# Design review: a nanobody against the Resolvase HTH domain-containing protein from Roseobacteraceae

Target, Resolvase HTH domain-containing protein, numbered along the chain shown: MAHAKASADAPRKYRGKKPSFDRQTFNVVQSMLVKKAHTVSAIARETNLSRQAVLRIRDEPEAADAALKRWGM

Starting template, a nanobody numbered sequentially along its chain: QVQLAESGGGLVQAGGSLRLSCAASGRTSSLYAMGWFRQAPGKERDFVAGITFFNGNKYYADSVKGRFTITRDNYKNTLYLQMDSLKPEDTAVYYCKGLFYYPEDGSDSEVWGQGTLVTVSS

Every structure and binding effect described here is computed; nothing has been measured.

## 1. N57Q + Y59Q + L99Y

Two mutations fall in CDR2 and one in CDR3. In the template, Tyr59 lies against the target's Ser31 and Val34, Leu99 only grazes Leu33 and Val34, and Asn57 has no lasting contact. It seems that this combination, when placed in the template, is unfavorable to predicted binding, so the template stays as it is. The model gives no pose reliable enough to read new contacts from. One plausible factor is the loss of Tyr59's aromatic ring, since glutamine is polar and has none, but the three changes cannot be separated.

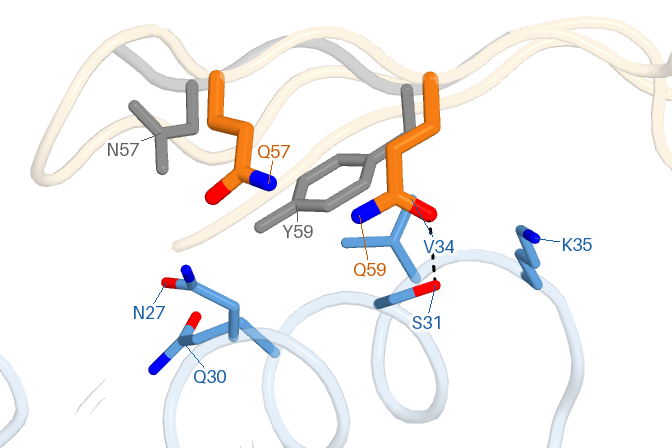
Close-up of Y59Q and N57Q, with old side chains in gray, new ones in orange, and target residues including Gln30, Ser31 and Val34 in blue. Here and below, any dashes link polar atoms that lie close in one sampled model; the discussion ignores those that don't recur across predictions.

## 2. G50F + F54G

Both mutations are in CDR2: one adds a ring, the other removes one. Gly50 makes only slight contact with the target's Val34. Phe54 covers a broad patch formed by Phe26, Gln30, Pro61, Glu62 and Asp65. Against the template, the G50F + F54G variant loses on predicted affinity and is set aside. Its placement is too uncertain to show what Phe50 or Gly54 does. Glycine has no side chain with which to replace Phe54's contacts, which probably hurts, though Phe50 may also contribute.

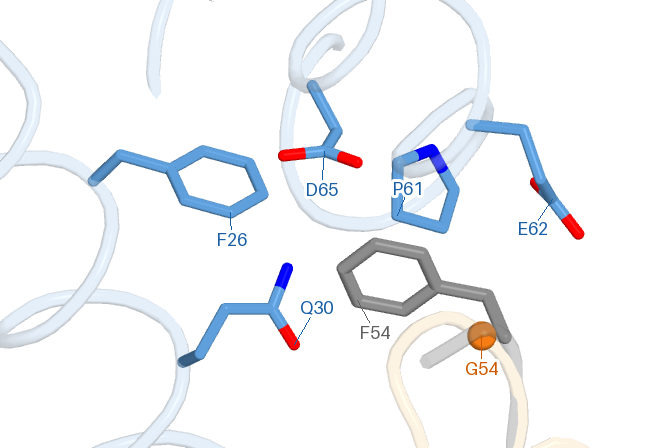
Close-up of F54G, laid onto the earlier pose, with the target's Phe26, Gln30, Pro61, Glu62 and Asp65.

## 3. F54L + D108R

Here the CDR2 phenylalanine becomes leucine, and a CDR3 aspartate becomes arginine. Phe54 packs against Phe26, Gln30, Pro61, Glu62 and Asp65 of the target, while Asp108 forms a salt bridge with the target's Arg58. Relative to the template, the pair makes the modelled interaction with the target weaker, and neither mutation is kept. No trustworthy pose emerges. Arg108 would carry the same charge as Arg58, a likely handicap, but the share owed to Leu54 is unknown.

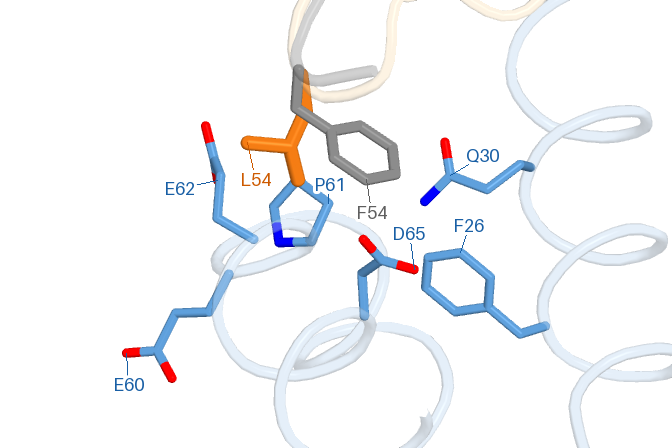
Close-up of F54L, laid onto the earlier pose, with target residues including Phe26, Gln30, Pro61 and Glu62.

## 4. F54Y + Y59A + G106M

Position 54 keeps an aromatic ring and gains a hydroxyl, Tyr59 is cut back to alanine, and Gly106 in CDR3 receives a long, flexible side chain. In the template, Phe54 contacts the Phe26, Gln30, Pro61, Glu62 and Asp65 patch, Tyr59 rests on Ser31 and Val34, and Gly106 just reaches Arg58. The variant's predicted affinity for the target decreases, and the template carries on unchanged. Its new contacts cannot be read with confidence. Alanine is too small to stand in for Tyr59, which may explain part of the drop; F54Y is not tested alone.

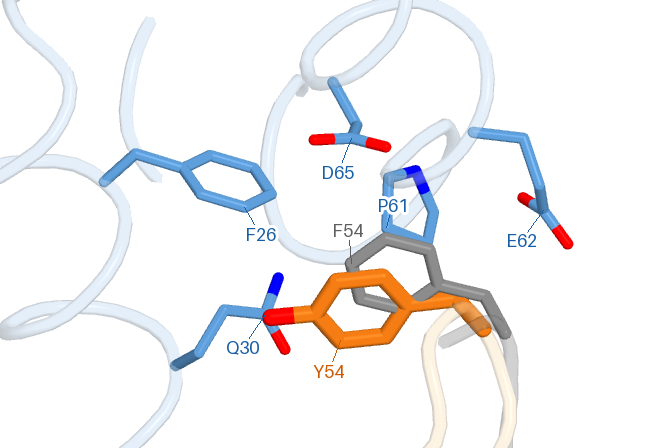
Close-up of F54Y, laid onto the earlier pose, with the target's Phe26, Gln30, Pro61, Glu62 and Asp65.

## 5. Y32G + T52D

This variant strips the side chain from Tyr32 in CDR1 and puts a negative charge at position 52 in CDR2. Tyr32 stacks against the target's Arg58, and Thr52 packs on Val34. It seems that the two mutations, when placed in the template, are unfavorable to binding as predicted; neither is adopted. The modelled complex is not well enough defined to list replacements. A charged aspartate suits nonpolar Val34 poorly, and Gly32 offers nothing to cover Arg58, so either change could contribute.

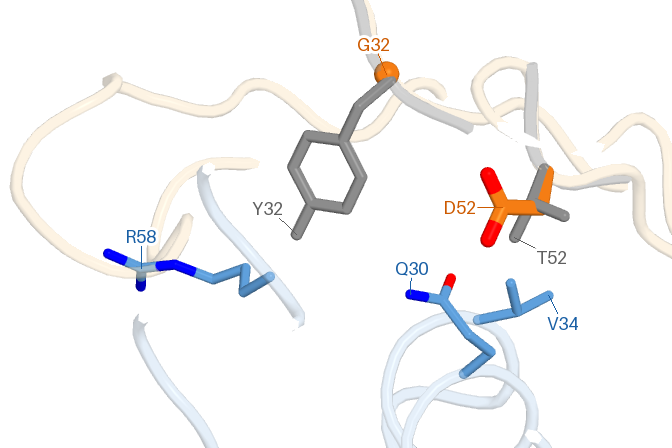
Close-up of T52D and Y32G, laid onto the earlier pose, with the target's Gln30, Val34 and Arg58.

## 6. F54L + D108S

Leucine is placed at position 54 again, this time with serine at position 108. The residues replaced are Phe54, on the target's Phe26, Gln30, Pro61, Glu62 and Asp65, and Asp108, the salt-bridge partner of Arg58. Against the template, the F54L + D108S variant loses on predicted affinity, leaving the template in place. The model does not commit to a binding pose. Serine is uncharged and cannot keep the salt bridge, while leucine lacks Phe54's ring; both losses may matter.

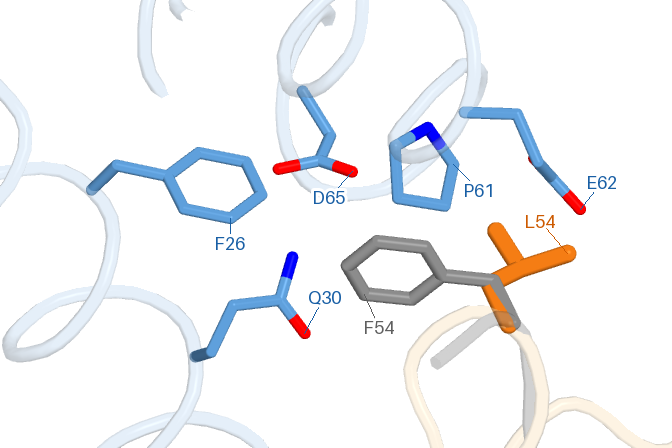
Close-up of F54L, laid onto the earlier pose, with the target's Phe26, Gln30, Pro61, Glu62 and Asp65.

## 7. F54S + E110D

Serine replaces Phe54, and Glu110 in CDR3 is shortened to aspartate with its negative charge intact. Phe54 covers the target's Phe26, Gln30, Pro61, Glu62 and Asp65; Glu110 has no stable partner. Relative to the template, this pair makes the predicted interaction with the target weaker, and the template is retained. Contacts in the variant remain unresolved. Small, polar serine cannot provide Phe54's broad nonpolar surface, a probable though not isolated cause.

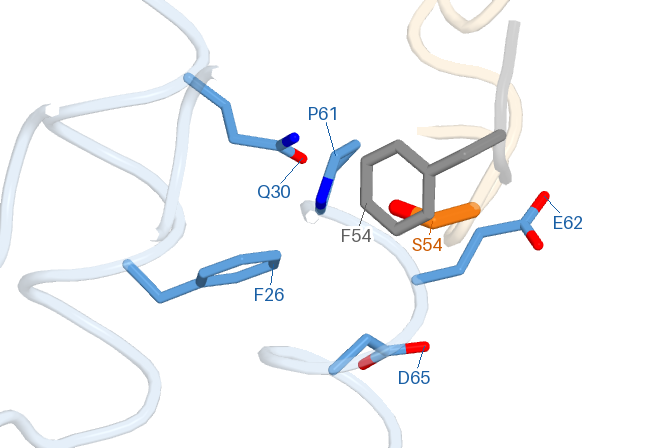
Close-up of F54S with the target's Phe26, Gln30, Pro61, Glu62 and Asp65.

## 8. F54T + G106D

Position 54 now takes threonine, while Gly106 becomes aspartate. Phe54 again starts on the target's Phe26, Gln30, Pro61, Glu62 and Asp65, and Gly106 has only marginal contact with Arg58. The variant's predicted affinity for the target decreases, so both mutations are dropped. There is no dependable pose from which to judge whether Asp106 engages the target. Threonine is much smaller than phenylalanine and has no ring, which likely costs contact in CDR2.

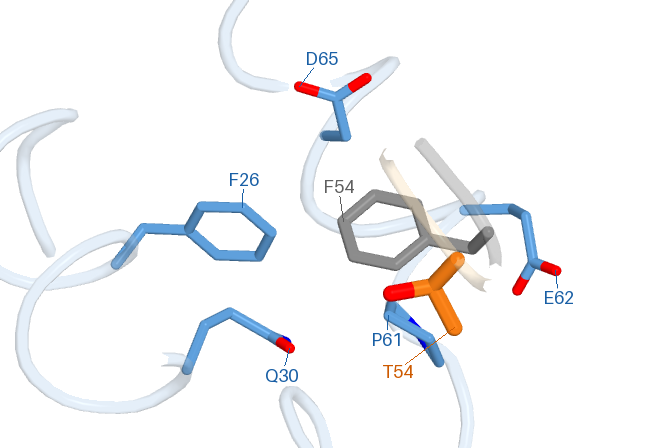
Close-up of F54T, laid onto the earlier pose, with the target's Phe26, Gln30, Pro61, Glu62 and Asp65.

## 9. Y32F + Y59R

Tyr32 loses only its hydroxyl, whereas Tyr59 gives way to a long, positively charged arginine. In the template, Tyr32 packs on the target's Arg58 and Tyr59 on Ser31 and Val34. It seems that the pair, when placed in the template, is unfavorable to predicted binding, and the template is not updated. The new arrangement cannot be assigned reliably. Arg59 brings charge to a site next to nonpolar Val34 and close to Lys35, a likely mismatch; the effect of Y32F remains unknown.

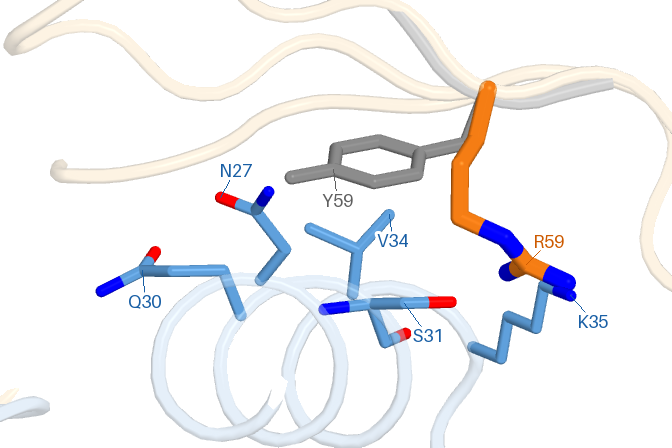
Close-up of Y59R, laid onto the earlier pose, with target residues including Gln30, Ser31, Val34 and Lys35.

## 10. K97W + L99F

Both mutations put aromatic rings into CDR3. Lys97 lightly touches the target's Val34 and Lys36, and Leu99 lightly touches Leu33 and Val34. Against the template, the K97W + L99F variant loses on predicted affinity; the template remains the reference. The modelling yields no firm pose. The added bulk may be hard to fit here, but the contacts do not establish that.

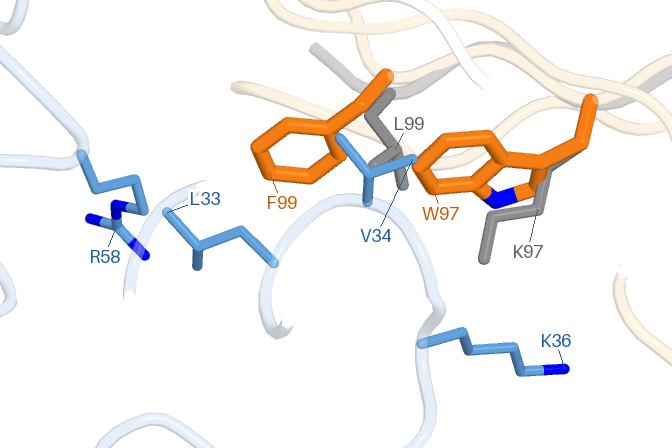
Close-up of K97W and L99F, laid onto the earlier pose, with the target's Leu33, Val34, Lys36 and Arg58.

## 11. G50R + Y59V

Gly50 gains a long, charged side chain, and Tyr59 becomes the smaller, nonpolar valine. Gly50 brushes the target's Val34; Tyr59 packs on Ser31 and Val34. Relative to the template, the two mutations make the predicted interaction with the target weaker, and they are not carried forward. Once more, the contacts are too uncertain to describe. Valine is nonpolar but lacks tyrosine's ring and reach, which may be part of the problem, alongside the charge added at position 50.

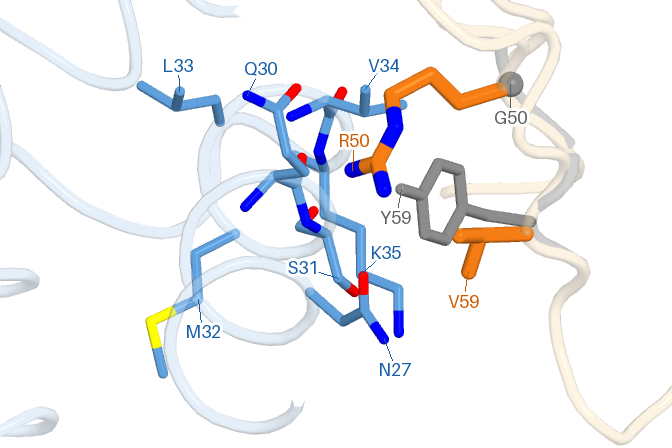
Close-up of Y59V and G50R, laid onto the earlier pose, with target residues including Gln30, Ser31, Val34 and Lys35.

## 12. P103A + E110D

Both mutations are in CDR3. Pro103 becomes alanine, and Glu110 becomes the shorter aspartate; neither original residue has a steady contact with the target. The variant's predicted affinity for the target increases by a large margin, and it becomes the new template. The pose shifts. Ala103 now makes a backbone hydrogen bond to Arg58, and Asp110 forms a salt bridge with Lys36. Tyr101 moves from Arg58 to Pro61, while Tyr102 packs on Asp59 and hydrogen-bonds to it through its own backbone. Opposite charges plausibly favor the Asp110–Lys36 pairing, but the gain belongs to the pair of mutations.

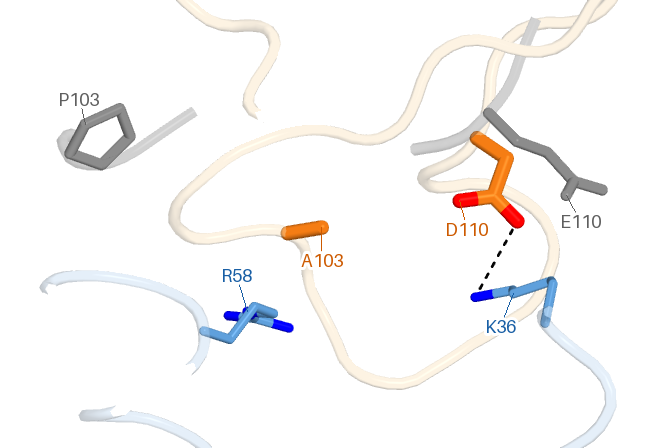
Close-up of E110D and P103A with the target's Lys36 and Arg58.

## 13. Y101R + Y102R

Two neighboring CDR3 tyrosines become arginines. In the new template, Tyr101 packs on the target's Asp59 and Pro61, and Tyr102 packs on Asp59 while its backbone hydrogen-bonds there. It seems that the double mutation, when placed in the template, is unfavorable to predicted binding, and the template stands. Arg101 keeps only the Asp59 contact, and Arg102 scarcely meets Arg58 and Asp59. Ala103's backbone bond to Arg58 disappears, as do Asp105's packing on Val40 and its salt bridge with the target's Arg51. This wider loss of contacts fits the weaker prediction, but does not show which arginine is responsible.

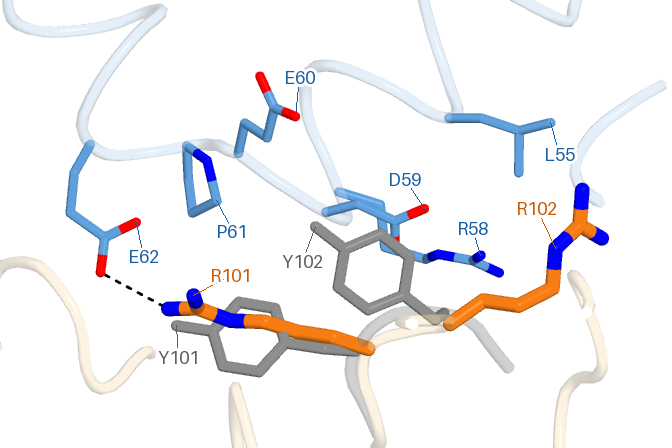
Close-up of Y101R and Y102R with target residues including Arg58, Asp59, Pro61 and Glu62.

## 14. F54W + G106D

Phe54 is enlarged to tryptophan, and Gly106 becomes aspartate. Phe54 contacts the target's Phe26, Gln30, Pro61 and Glu62 in this template, whereas Gly106 has no lasting contact. Against the template, the F54W + G106D variant wins on predicted affinity and becomes the next template. Trp54 retains those four contacts, adds Asp65 and hydrogen-bonds to Gln30. Asp106 packs on Thr39, while Tyr101 gives up Pro61. Tryptophan combines a large aromatic surface with hydrogen-bonding ability, which likely suits this mixed patch, though Asp106 may share the credit.

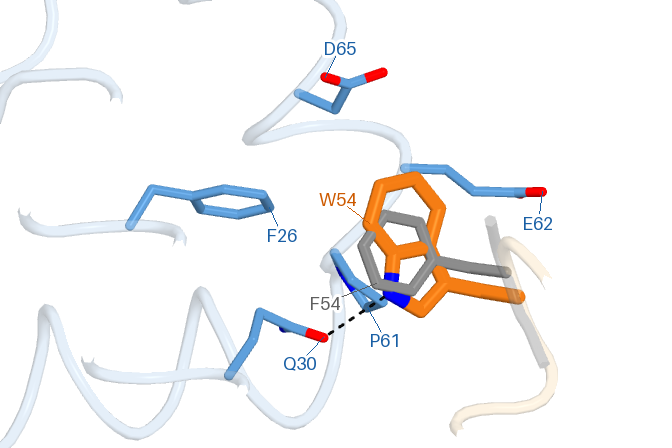
Close-up of F54W with the target's Phe26, Gln30, Pro61, Glu62 and Asp65.

## 15. F100V + Y102H + D106H

All three mutations are in CDR3. Phe100 barely meets the target's Arg58, Tyr102 packs on Asp59 and bonds to it through its backbone, and Asp106 packs on Thr39. Relative to the template, the trio makes the predicted interaction with the target much weaker, so the template is kept. The pose shifts, and none of the three new side chains holds a steady contact. Ala103's backbone bond to Arg58 is lost too. The broad loss of CDR3 contacts fits the large drop, without singling out one mutation.

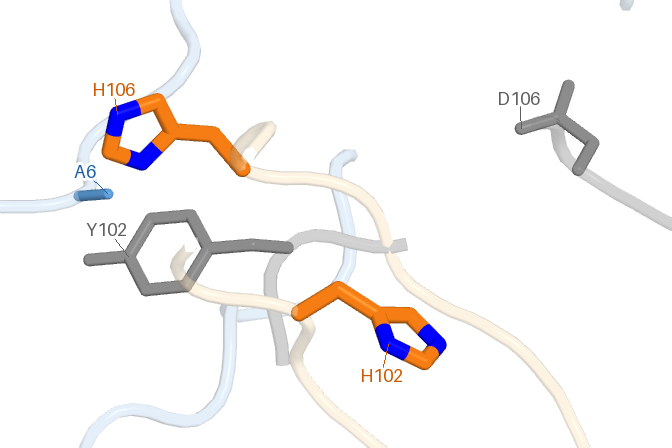
Close-up of Y102H and D106H, with the old binder laid onto the new pose, near the target's Ala6.

## 16. T52V + F53V + Y101R

Two CDR2 residues become valine, and arginine returns to position 101, now beside an unchanged Tyr102. Thr52 has slight contact with the target's Gln30 and Val34, Phe53 has none that lasts, and Tyr101 packs on Asp59. The variant's predicted affinity for the target increases, making it the template from here. Arg101 packs on Asp59 and Pro61, hydrogen-bonds to the backbone of Asp59 and forms a salt bridge with Glu62. Val52 packs on Gln30, while Val53 still touches nothing steadily. Elsewhere, Tyr32 reaches Pro61, Tyr59 hydrogen-bonds to Gln30, and Leu99 packs on Leu33. Arginine's positive charge probably suits Glu62, but the three mutations are not separated.

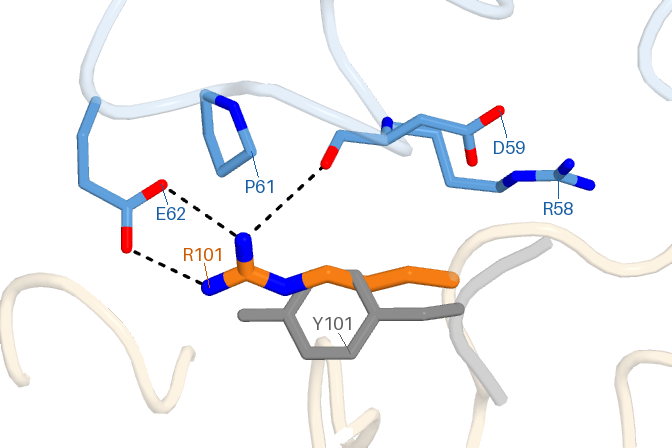
Close-up of Y101R with the target's Arg58, Asp59, Pro61 and Glu62.

## 17. V52T + Y59T + R101W

Val52 reverts to threonine, Tyr59 also becomes threonine, and Arg101 becomes tryptophan. Val52 packs on the target's Gln30. Tyr59 hydrogen-bonds to Gln30 and packs on Ser31, Val34 and Lys35. Arg101 engages Asp59, Pro61 and Glu62. It seems that this set, when placed in the template, is highly unfavorable to predicted binding, and none of it is kept. The variant has no pose that can be trusted. Tryptophan has no charge to offer Glu62, and threonine lacks Tyr59's ring; both are likely costs.

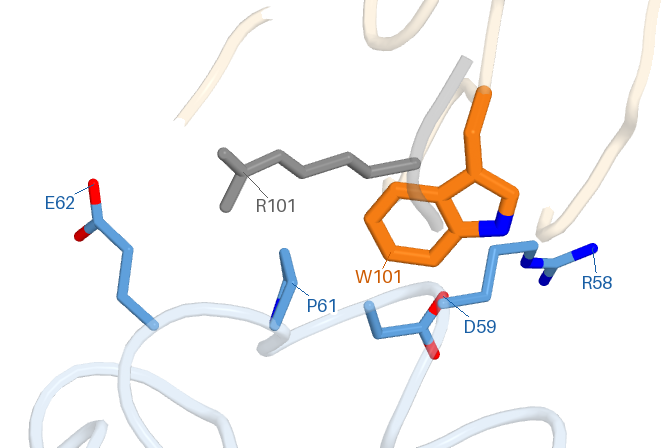
Close-up of R101W with the target's Arg58, Asp59, Pro61 and Glu62.

## 18. G50W + N55T

The last variant puts tryptophan at position 50 and threonine at position 55, both in CDR2. Gly50 touches the target's Val34 lightly, and Asn55 does the same to Gln30. Against the template, the G50W + N55T variant loses heavily on predicted affinity, and the template is unchanged. Trp50 does pack on Val34, but Thr55 has no steady contact. Phe47 loses Val34, Val52 loses its packing on Gln30, and Tyr59 loses its hydrogen bond there. Trp50's bulk may displace these neighbors, so its own contact would come at their expense.

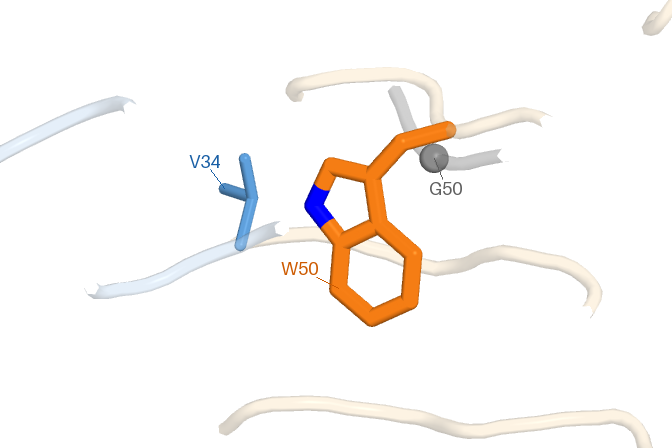
Close-up of G50W with the target's Val34.

## The final design

The best design overall is the variant from trial 16, which is predicted to bind far better than the start. It carries T52V, F53V, F54W, Y101R, P103A, G106D and E110D: QVQLAESGGGLVQAGGSLRLSCAASGRTSSLYAMGWFRQAPGKERDFVAGIVVWNGNKYYADSVKGRFTITRDNYKNTLYLQMDSLKPEDTAVYYCKGLFRYAEDDSDSDVWGQGTLVTVSS

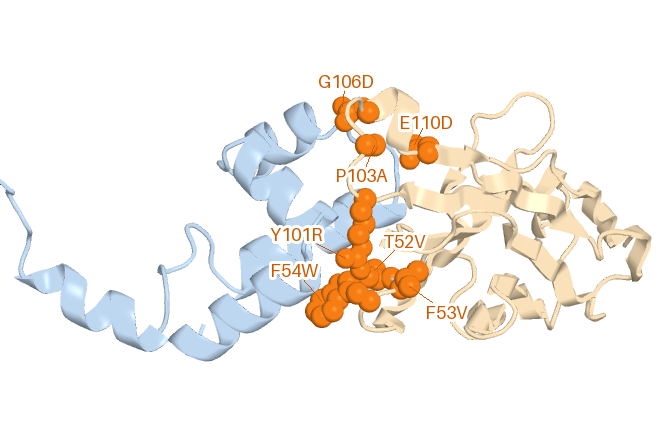
The whole final complex, with the target in pale blue, the binder in pale orange, and side chains that differ from the start shown as orange spheres.

## What this target wants from a binder

The predictions favor a broad aromatic side chain at position 54, over the target's Phe26, Gln30, Pro61, Glu62 and Asp65. Tryptophan is the best choice seen; glycine, serine, threonine, leucine and tyrosine all appear in weaker variants, always with other mutations. Tyr59 also looks worth keeping. Glutamine, alanine, arginine, valine and threonine there all accompany losses, and in the final model tyrosine both packs on Ser31, Val34 and Lys35 and bonds to Gln30.

In CDR3, arginine at 101 suits the acidic Asp59 and Glu62 when Tyr102 is kept. Tyr102 itself contacts Asp59 and Glu60, and both variants that replace it are weaker. Ala103 and Asp110 arrive together with a large predicted gain, but the Asp110–Lys36 salt bridge is not among the final contacts, so its lasting value is unclear. Asp106 contacts Thr39 and Val40 in the final model, yet also appears in a weaker variant alongside F54T.

Nonpolar residues suit the Leu33 and Val34 area: Phe47 and Leu99 serve there, and Val52 packs nearby on Gln30. The predictions favor leaving Gly50 small, since phenylalanine, arginine and tryptophan all accompany losses. Most mutations were tested in groups, so the safest next step is to preserve this network and test single changes within it.